# Reading a Designed Interface One Mutation at a Time

The target is a DUF6883 domain-containing protein from Rubrobacter, and the binder is a 77-residue miniprotein.

Target sequence: MGTGEPHPRSLPNYEAALLPEGKVRYPLRHPTKHHPFATLGFSEERGNWRELRAEIVEALPVHPATFRESTEWGRVYYVDIVIDGPAGKAAPARTGWIYLYGEDFRRLTTLYVKTTQWRRWEREGRI
Starting binder sequence: SEERERERLLDEVEEIAYLLYQAGEGLLAETGSPDVSSHIRKVVALDRRFLRMEVDDALRTVRALAAEHGRLVAAAQ

Co-folded model of the target and the binder:
Amino acid sequence: MGTGEPHPRSLPNYEAALLPEGKVRYPLRHPTKHHPFATLGFSEERGNWRELRAEIVEALPVHPATFRESTEWGRVYYVDIVIDGPAGKAAPARTGWIYLYGEDFRRLTTLYVKTTQWRRWEREGRI
Amino acid sequence: SEERERERLLDEVEEIAYLLYQAGEGLLAETGSPDVSSHIRKVVALDRRFLRMEVDDALRTVRALAAEHGRLVAAAQ
Repeated sequence: MGTGEPHPRSLPNYEAALLPEGKVRYPLRHPTKHHPFATLGFSEERGNWRELRAEIVEALPVHPATFRESTEWGRVYYVDIVIDGPAGKAAPARTGWIYLYGEDFRRLTTLYVKTTQWRRWEREGRI
Repeated sequence: SEERERERLLDEVEEIAYLLYQAGEGLLAETGSPDVSSHIRKVVALDRRFLRMEVDDALRTVRALAAEHGRLVAAAQ
């Protein structure tokens, strides 16, 4: 994947996306959702949340964003991506973003591995 | 196919369970309520089991938990 061309429906203003440490680390501390990240090689014990952030940032331009809802605070989009982990495995993940009214920035609100899709991909030999 | 449709619906259960857990943590921090803590444990239990459940049961359960969350929010006002 080296084209450099963003997907026509990629997240608007994805270059200015904000991924605060706490939001990226949150799934790594989640009681159940941490397991798939650990399988990929991302964990609190390894301290490698910055590498996870980089995978997300690199994926944003090549996947479409889907509008989900308007809230009193702003608009919410999902971008489903593929995360390539240091353990040599890749997994589908959902990232959620809010575009607060009055701001040009997208803020990460949601991050988890889509385990049903991942199991299917493994059965089908896609990953 | 029926298998693909089942998987799509379970993907929805996975999404809703994630959002309910996150919202429940916020409500627990705000209220300290044992009822909210109990609610969160139910959400975690569903998230642990949903891939092994019949899809209709998983959907019914997650929707019931979403309704329970709404009632807990209302009770806190």

The site is rich in positive charge. Target helices supply Tyr26, Arg119, Arg120 and Arg123, a loop supplies His30, Pro31, Thr32 and Lys33, and strands add Arg68, Tyr78, Arg94 and the stretch from Thr109 to Val113. The binder lays its helix 1 along most of this surface, while helix 2 covers the loop and part of a target helix.

The structures here are computer models, and every effect on binding is inferred from how a structure prediction model judges the interface; nothing was measured in a laboratory. Each step changes the incumbent, the best design so far, and a mutation is kept only if the prediction favors it.

## Step 1: Tyr18 to Ser

What happens when Tyr18, in the middle of binder helix 1, becomes Ser?

Prediction: the mutation is expected to reduce affinity greatly, so the starting design remains the incumbent. Tyr18 lies against the target's Tyr26, His30, Lys33, Thr110 and Tyr112, and its side chain hydrogen-bonds to the backbone of Leu111. The Ser variant has no reliably modelled pose. Ser is probably too small to replace the broad aromatic contact.

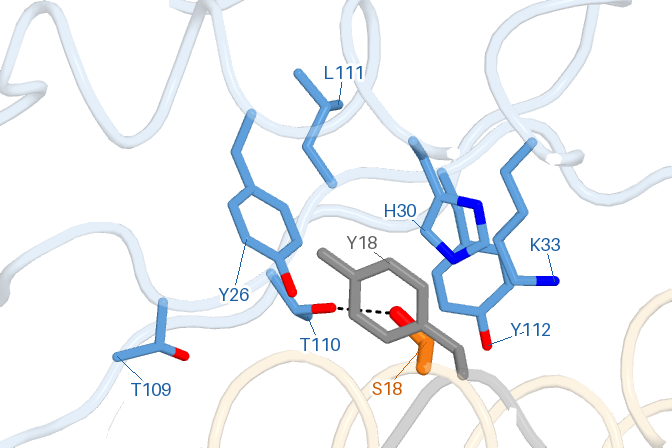
Tyr18 to Ser, with the old side chain gray, the new one orange and target residues, including Tyr26, Leu111 and Tyr112, blue. Throughout, dashed lines are the polar contacts of just the one model drawn; the text counts only contacts that most of the models share.

## Step 2: Glu3 to Arg

What if Glu3, near the start of binder helix 1, becomes Arg?

Prediction: this one is predicted to impair binding, and the incumbent stays. Glu3 forms a salt bridge with the target's Arg123. With Arg in its place the model does not settle on a trustworthy arrangement, plausibly because two positive charges now repel.

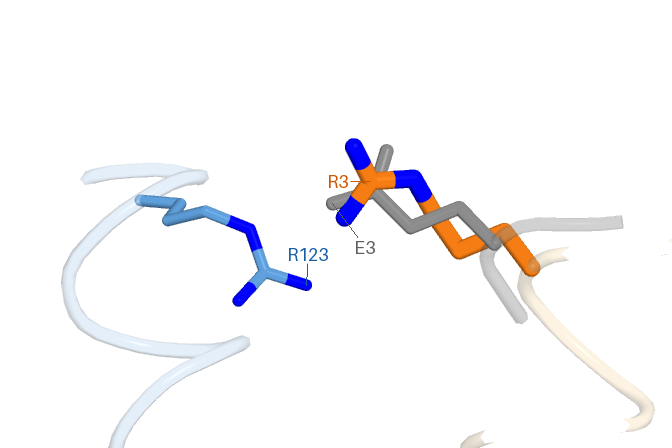
Glu3 to Arg, beside the target's Arg123.

## Step 3: Phe50 to Thr

How does the design respond when Phe50, in binder helix 2, becomes Thr?

Prediction: binding is predicted to be severely impaired, and the mutation is dropped. Phe50 only grazes the target's Thr115 and Thr116, and the variant's own pose is too uncertain to interpret. So slight a contact does not explain so large an effect; Phe50 may matter more within the binder than at the interface.

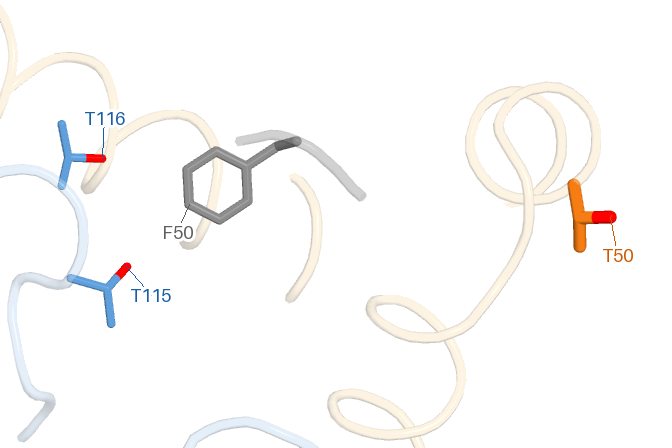
Phe50 to Thr, laid onto the earlier design's pose near the target's Thr115 and Thr116.

## Step 4: Asp47 to Met

What does Met do in place of Asp47, in binder helix 2?

Prediction: it is expected to reduce affinity by a wide margin, leaving the incumbent unchanged. Asp47 hydrogen-bonds to the target's Thr32 and forms a salt bridge with its Lys33. No dependable pose emerges for the variant. Met has neither the charge nor the hydrogen-bonding ability to keep those two contacts, a likely reason for the loss.

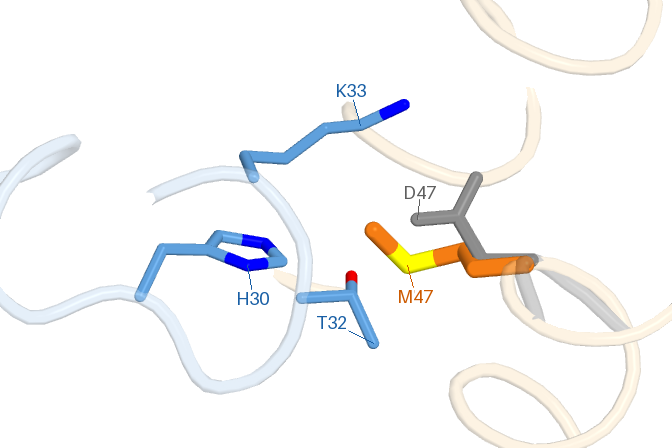
Asp47 to Met, laid onto the earlier design's pose near the target's His30, Thr32 and Lys33.

## Step 5: Ile16 to Arg

Does it matter if Ile16, in binder helix 1, becomes Arg?

Prediction: the mutation is expected to enhance affinity, and the Arg16 design becomes the incumbent. Neither Ile16 nor Arg16 keeps a steady contact with the target, so the interface does not explain the gain.

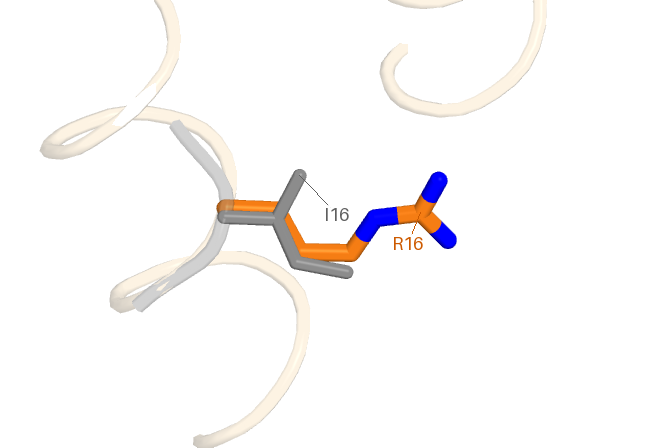
Ile16 to Arg, with no target residue close enough to be drawn.

## Step 6: Tyr21 to Leu

Can Leu stand in for Tyr21, further along binder helix 1?

Prediction: the swap is predicted to impair binding badly, and Tyr21 stays. Tyr21 rests on the target's Tyr26, His30 and Pro31. Leu21 still reaches His30 and Pro31 but loses Tyr26. Leu is greasy but lacks an aromatic ring, which may be what the target's Tyr26 favors here.

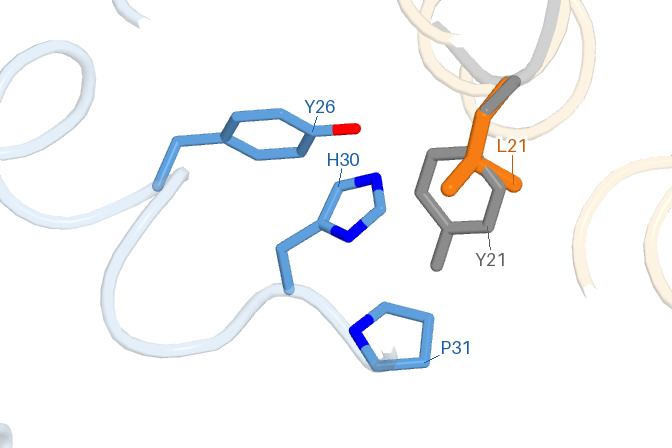
Tyr21 to Leu, beside the target's Tyr26, His30 and Pro31.

## Step 7: Glu25 to Asp

What if Glu25, toward the end of binder helix 1, is shortened to Asp?

Prediction: binding is predicted to improve, and Asp25 joins Arg16 in the incumbent. Both side chains hydrogen-bond to the target's Tyr26 and lie against it. Elsewhere, the binder's Glu7 loses its packing on the target's Arg120, and its Tyr18 loses contact with Tyr26. These changes do not account for the gain.

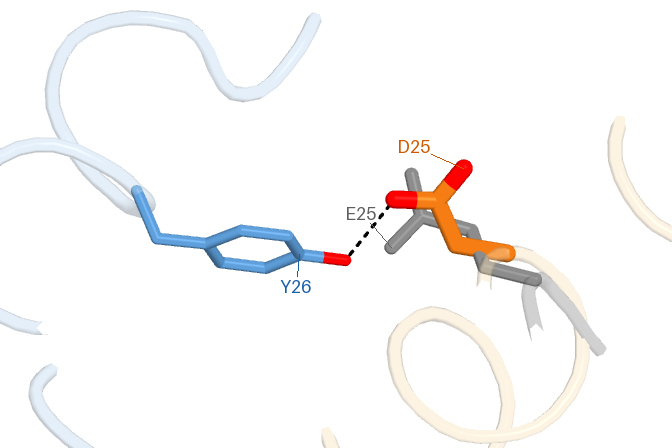
Glu25 to Asp, beside the target's Tyr26.

## Step 8: Glu7 to Gln

What follows when Glu7, in binder helix 1, becomes Gln, similar in size but uncharged?

Prediction: affinity is expected to fall steeply, so the incumbent holds. Glu7 forms salt bridges with the target's Arg120 and Arg123 and touches Thr116. The Gln variant yields no pose firm enough to read. Losing the negative charge that pairs with two arginines is a plausible cause.

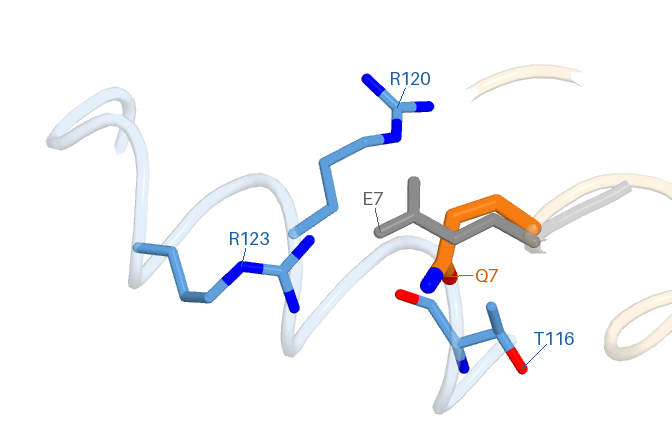
Glu7 to Gln, laid onto the earlier design's pose near the target's Thr116, Arg120 and Arg123.

## Step 9: Leu19 to Ala

What is the effect of trimming Leu19, in binder helix 1, to Ala?

Prediction: it is predicted to impair binding heavily, and Leu19 is retained. Leu19 makes only marginal contact with the target's Tyr78 and Thr110, and Ala19 makes none that lasts. The binder's Glu7 even regains packing on the target's Arg120. The contacts leave most of this loss unexplained.

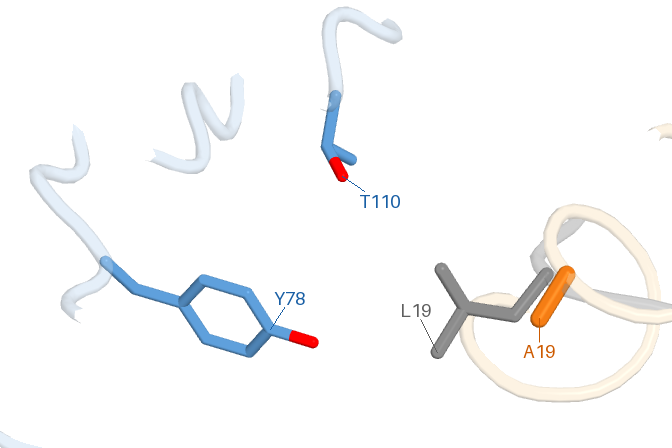
Leu19 to Ala, near the target's Tyr78 and Thr110.

## Step 10: Asp47 to Gln

Position 47 in binder helix 2 returns: what does Gln do there?

Prediction: the mutation is expected to enhance affinity, and Gln47 enters the incumbent alongside Arg16 and Asp25. The salt bridge with the target's Lys33 disappears, but the hydrogen bond to Thr32 survives. Elsewhere, the binder's Glu7 packs on Arg120, Asp11 packs on Thr116, and Glu14 hydrogen-bonds to the backbone of Thr116. Keeping a polar group for Thr32 may be what separates Gln from Met.

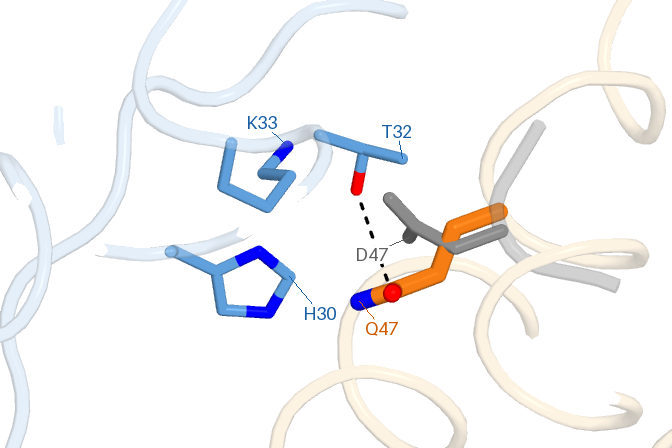
Asp47 to Gln, near the target's His30, Thr32 and Lys33.

## Step 11: Glu15 to Met

What if Glu15, in binder helix 1, becomes Met?

Prediction: binding is predicted to be strongly impaired, and the incumbent is unchanged. Glu15 forms salt bridges with the target's Arg68 and Arg94, and both hydrogen-bonds to and packs on Tyr78. The model cannot place the Met variant with confidence. Uncharged Met cannot pair with the two arginines, which probably contributes.

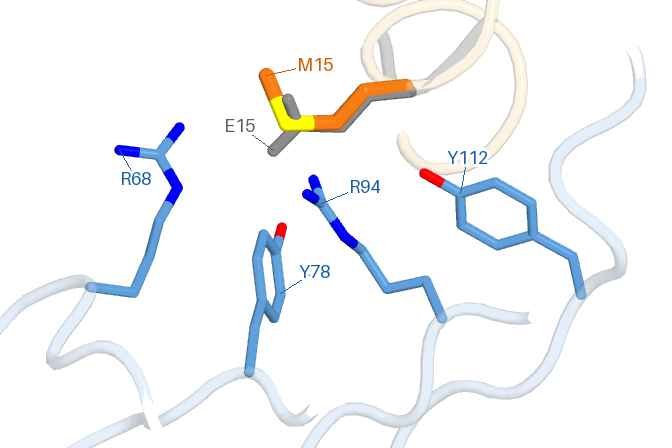
Glu15 to Met, laid onto the earlier design's pose near the target's Arg68, Tyr78 and Arg94.

## Step 12: Phe50 to Gln

Does Phe50, in binder helix 2, tolerate a larger polar replacement, Gln?

Prediction: a large drop in affinity is expected, and Phe50 remains. As before, Phe50 only skims the target's Thr115 and Thr116, and the variant lacks a credible pose. The interface again says little, though both polar replacements tried here fare poorly, in keeping with a need for a greasy side chain.

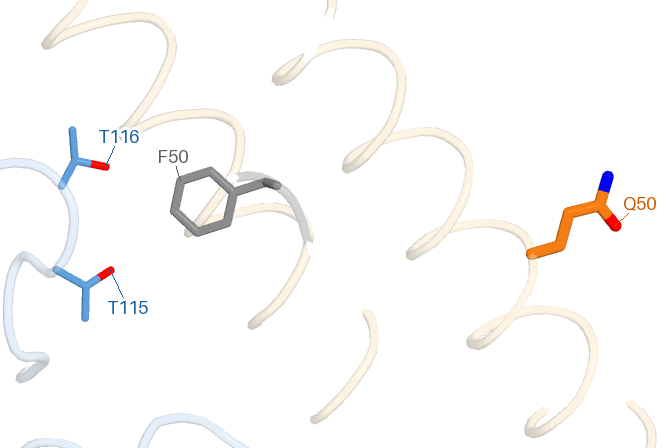
Phe50 to Gln, laid onto the earlier design's pose near the target's Thr115 and Thr116.

## Step 13: Glu3 to Ala

What if Glu3, in binder helix 1, is cut back to neutral Ala?

Prediction: the change is predicted to impair binding, so Glu3 stays. Its salt bridge with the target's Arg123 vanishes, and Ala3 forms no lasting contact of its own. The binder's Asp11 also loses its packing on Thr116. Since Ala adds no repulsion, the missing negative charge may itself be costly.

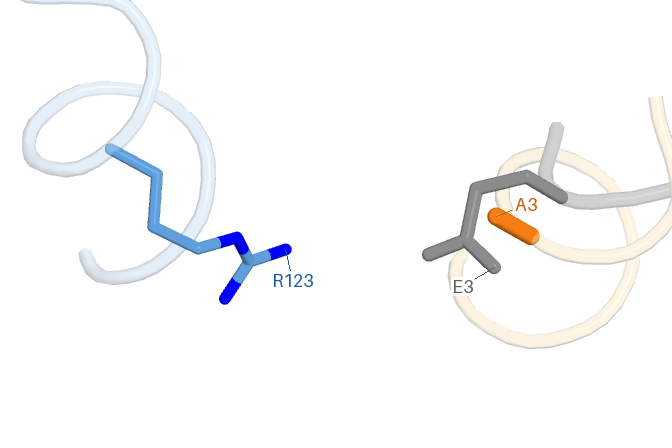
Glu3 to Ala, beside the target's Arg123.

## Step 14: Glu15 to Val

How does Val, shorter than Met, perform at position 15 in binder helix 1?

Prediction: it is expected to reduce affinity drastically, and the incumbent keeps Glu15. The contacts at stake are the salt bridges with the target's Arg68 and Arg94 and the hydrogen bond to Tyr78. The variant's pose is not trustworthy. Like Met, Val offers no charge to the arginines, a likely common thread.

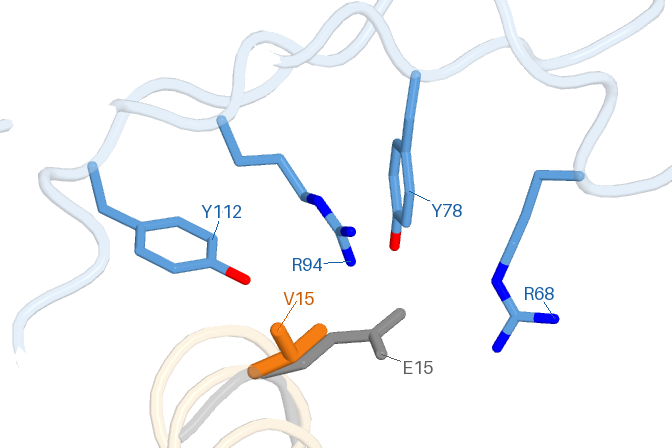
Glu15 to Val, laid onto the earlier design's pose near the target's Arg68, Tyr78 and Arg94.

## Step 15: Asp25 to Val

What if Asp25, in binder helix 1, becomes Val?

Prediction: the mutation is predicted to impair binding profoundly, and Asp25 is kept. Asp25 hydrogen-bonds to the target's Tyr26. Val's side chain cannot form that bond, which may explain part of the loss, but the variant's pose is too unsure to show what replaces it.

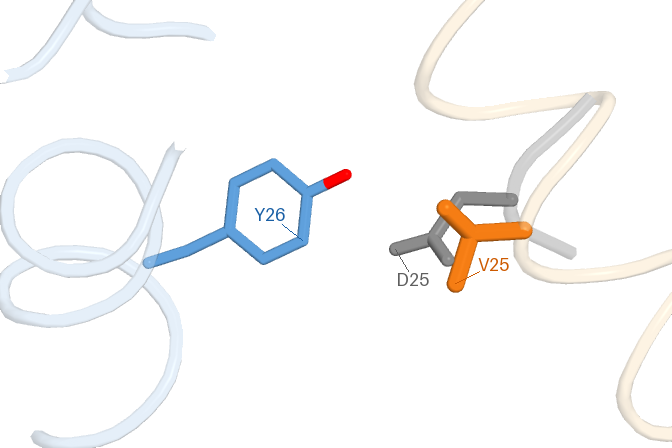
Asp25 to Val, beside the target's Tyr26.

## Step 16: Glu7 to Lys

What does reversing the charge of Glu7, in binder helix 1, do?

Prediction: affinity is expected to drop sharply, and the incumbent stands. Glu7 pairs with the target's Arg120 and Arg123 and packs on Arg120. Lys leaves the model without a convincing pose. It would set a positive charge among positive charges, so repulsion is a reasonable inference.

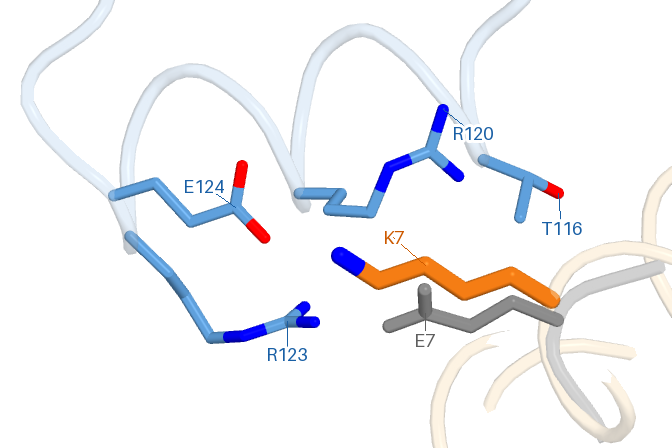
Glu7 to Lys, laid onto the earlier design's pose near the target's Thr116, Arg120 and Arg123.

## Step 17: Asp25 to Glu

What if Asp25, in binder helix 1, goes back to Glu, now with Gln47 present?

Prediction: the reversal is predicted to impair binding, so Asp25 stays. Glu25 keeps the hydrogen bond to the target's Tyr26 and adds packing on it. Elsewhere, the binder's Glu14 loses its hydrogen bonds to Thr116, and Gln22 loses one to Thr110. Those distant losses may outweigh the local gain.

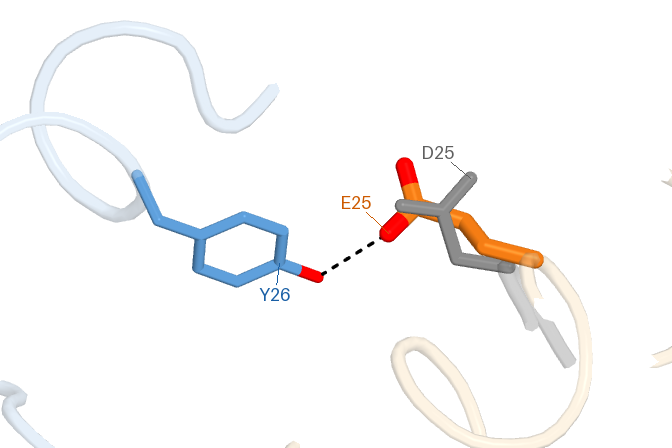
Asp25 to Glu, beside the target's Tyr26.

## Step 18: Glu14 to Arg

What happens if Glu14, in binder helix 1, becomes Arg?

Prediction: it is expected to reduce affinity very substantially, and Glu14 remains. Glu14 forms a salt bridge with the target's Lys33, packs on Tyr112, Lys114 and Thr115, and hydrogen-bonds to Thr115 and Thr116, including their backbones. No solid pose is found for Arg14. Its positive charge is poorly suited to a neighborhood containing Lys33 and Lys114.

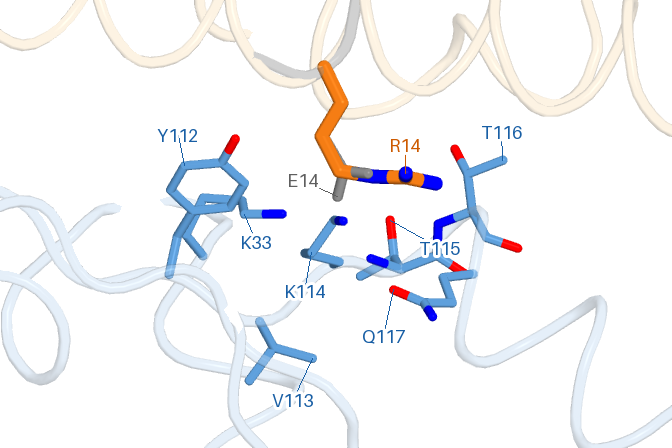
Glu14 to Arg, laid onto the earlier design's pose near the target's Lys33, Lys114, Thr115 and Thr116.

## Step 19: Gln47 to His

Can His replace Gln47, in binder helix 2?

Prediction: binding is predicted to be greatly impaired, and Gln47 stays. His47 packs on the target's His30 and Lys33 but gives up the hydrogen bond to Thr32. The binder's Glu3 also loses its salt bridge with Arg123. The new packing apparently does not compensate for these losses.

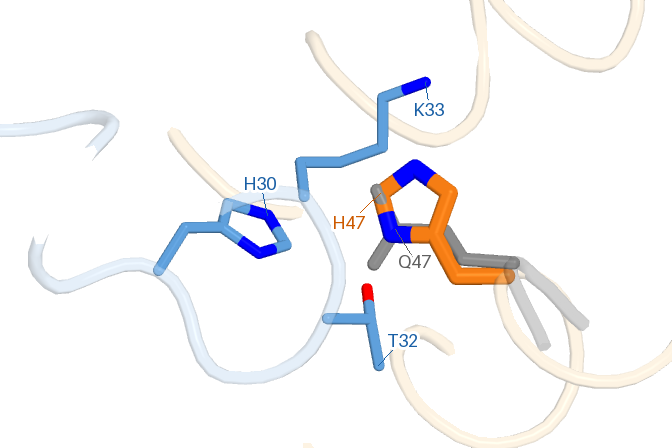
Gln47 to His, near the target's His30, Thr32 and Lys33.

## The best design

The overall best is the incumbent from step 10, which differs from the start by Ile16 to Arg, Glu25 to Asp and Asp47 to Gln. It is predicted to bind far better than the starting design, with a confidently modelled interface.

Final binder sequence: SEERERERLLDEVEERAYLLYQAGDGLLAETGSPDVSSHIRKVVALQRRFLRMEVDDALRTVRALAAEHGRLVAAAQ

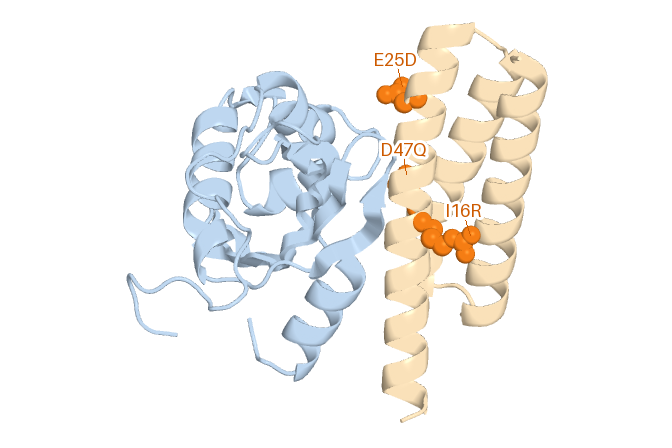
The whole final complex, with the target pale blue, the binder pale orange and the side chains that differ from the start shown as orange spheres.

## What this target wants from a binder

The predictions favor a helix that presents negative charge to the target's basic surface. Glu3, Glu7, Glu14 and Glu15 face its arginines and lysines, and every replacement tried at these positions is predicted to weaken binding, whether neutral or positive. The penalty is smaller at Glu3 than at the other three.

Between those charges, the predictions favor aromatic side chains at 18 and 21, where Tyr meets the target's Tyr26 and His30 region; Ser at 18 and Leu at 21 both fare much worse. Position 25 favors a short acidic residue: Asp is preferred to Glu in two separate comparisons, and Val does badly. At position 47, a polar side chain that hydrogen-bonds to Thr32 looks more useful than a salt bridge with Lys33, since Gln outperforms Asp while Met and His fail to match them.

Some preferences reach beyond visible contacts. Leu19 and Phe50 scarcely meet the target, yet the predictions favor keeping both, and Arg16 helps for reasons the interface does not reveal. What to avoid is clearer: positive charge facing the target's arginines and lysines, greasy side chains in place of the acids, and small or polar substitutes for the large hydrophobic residues.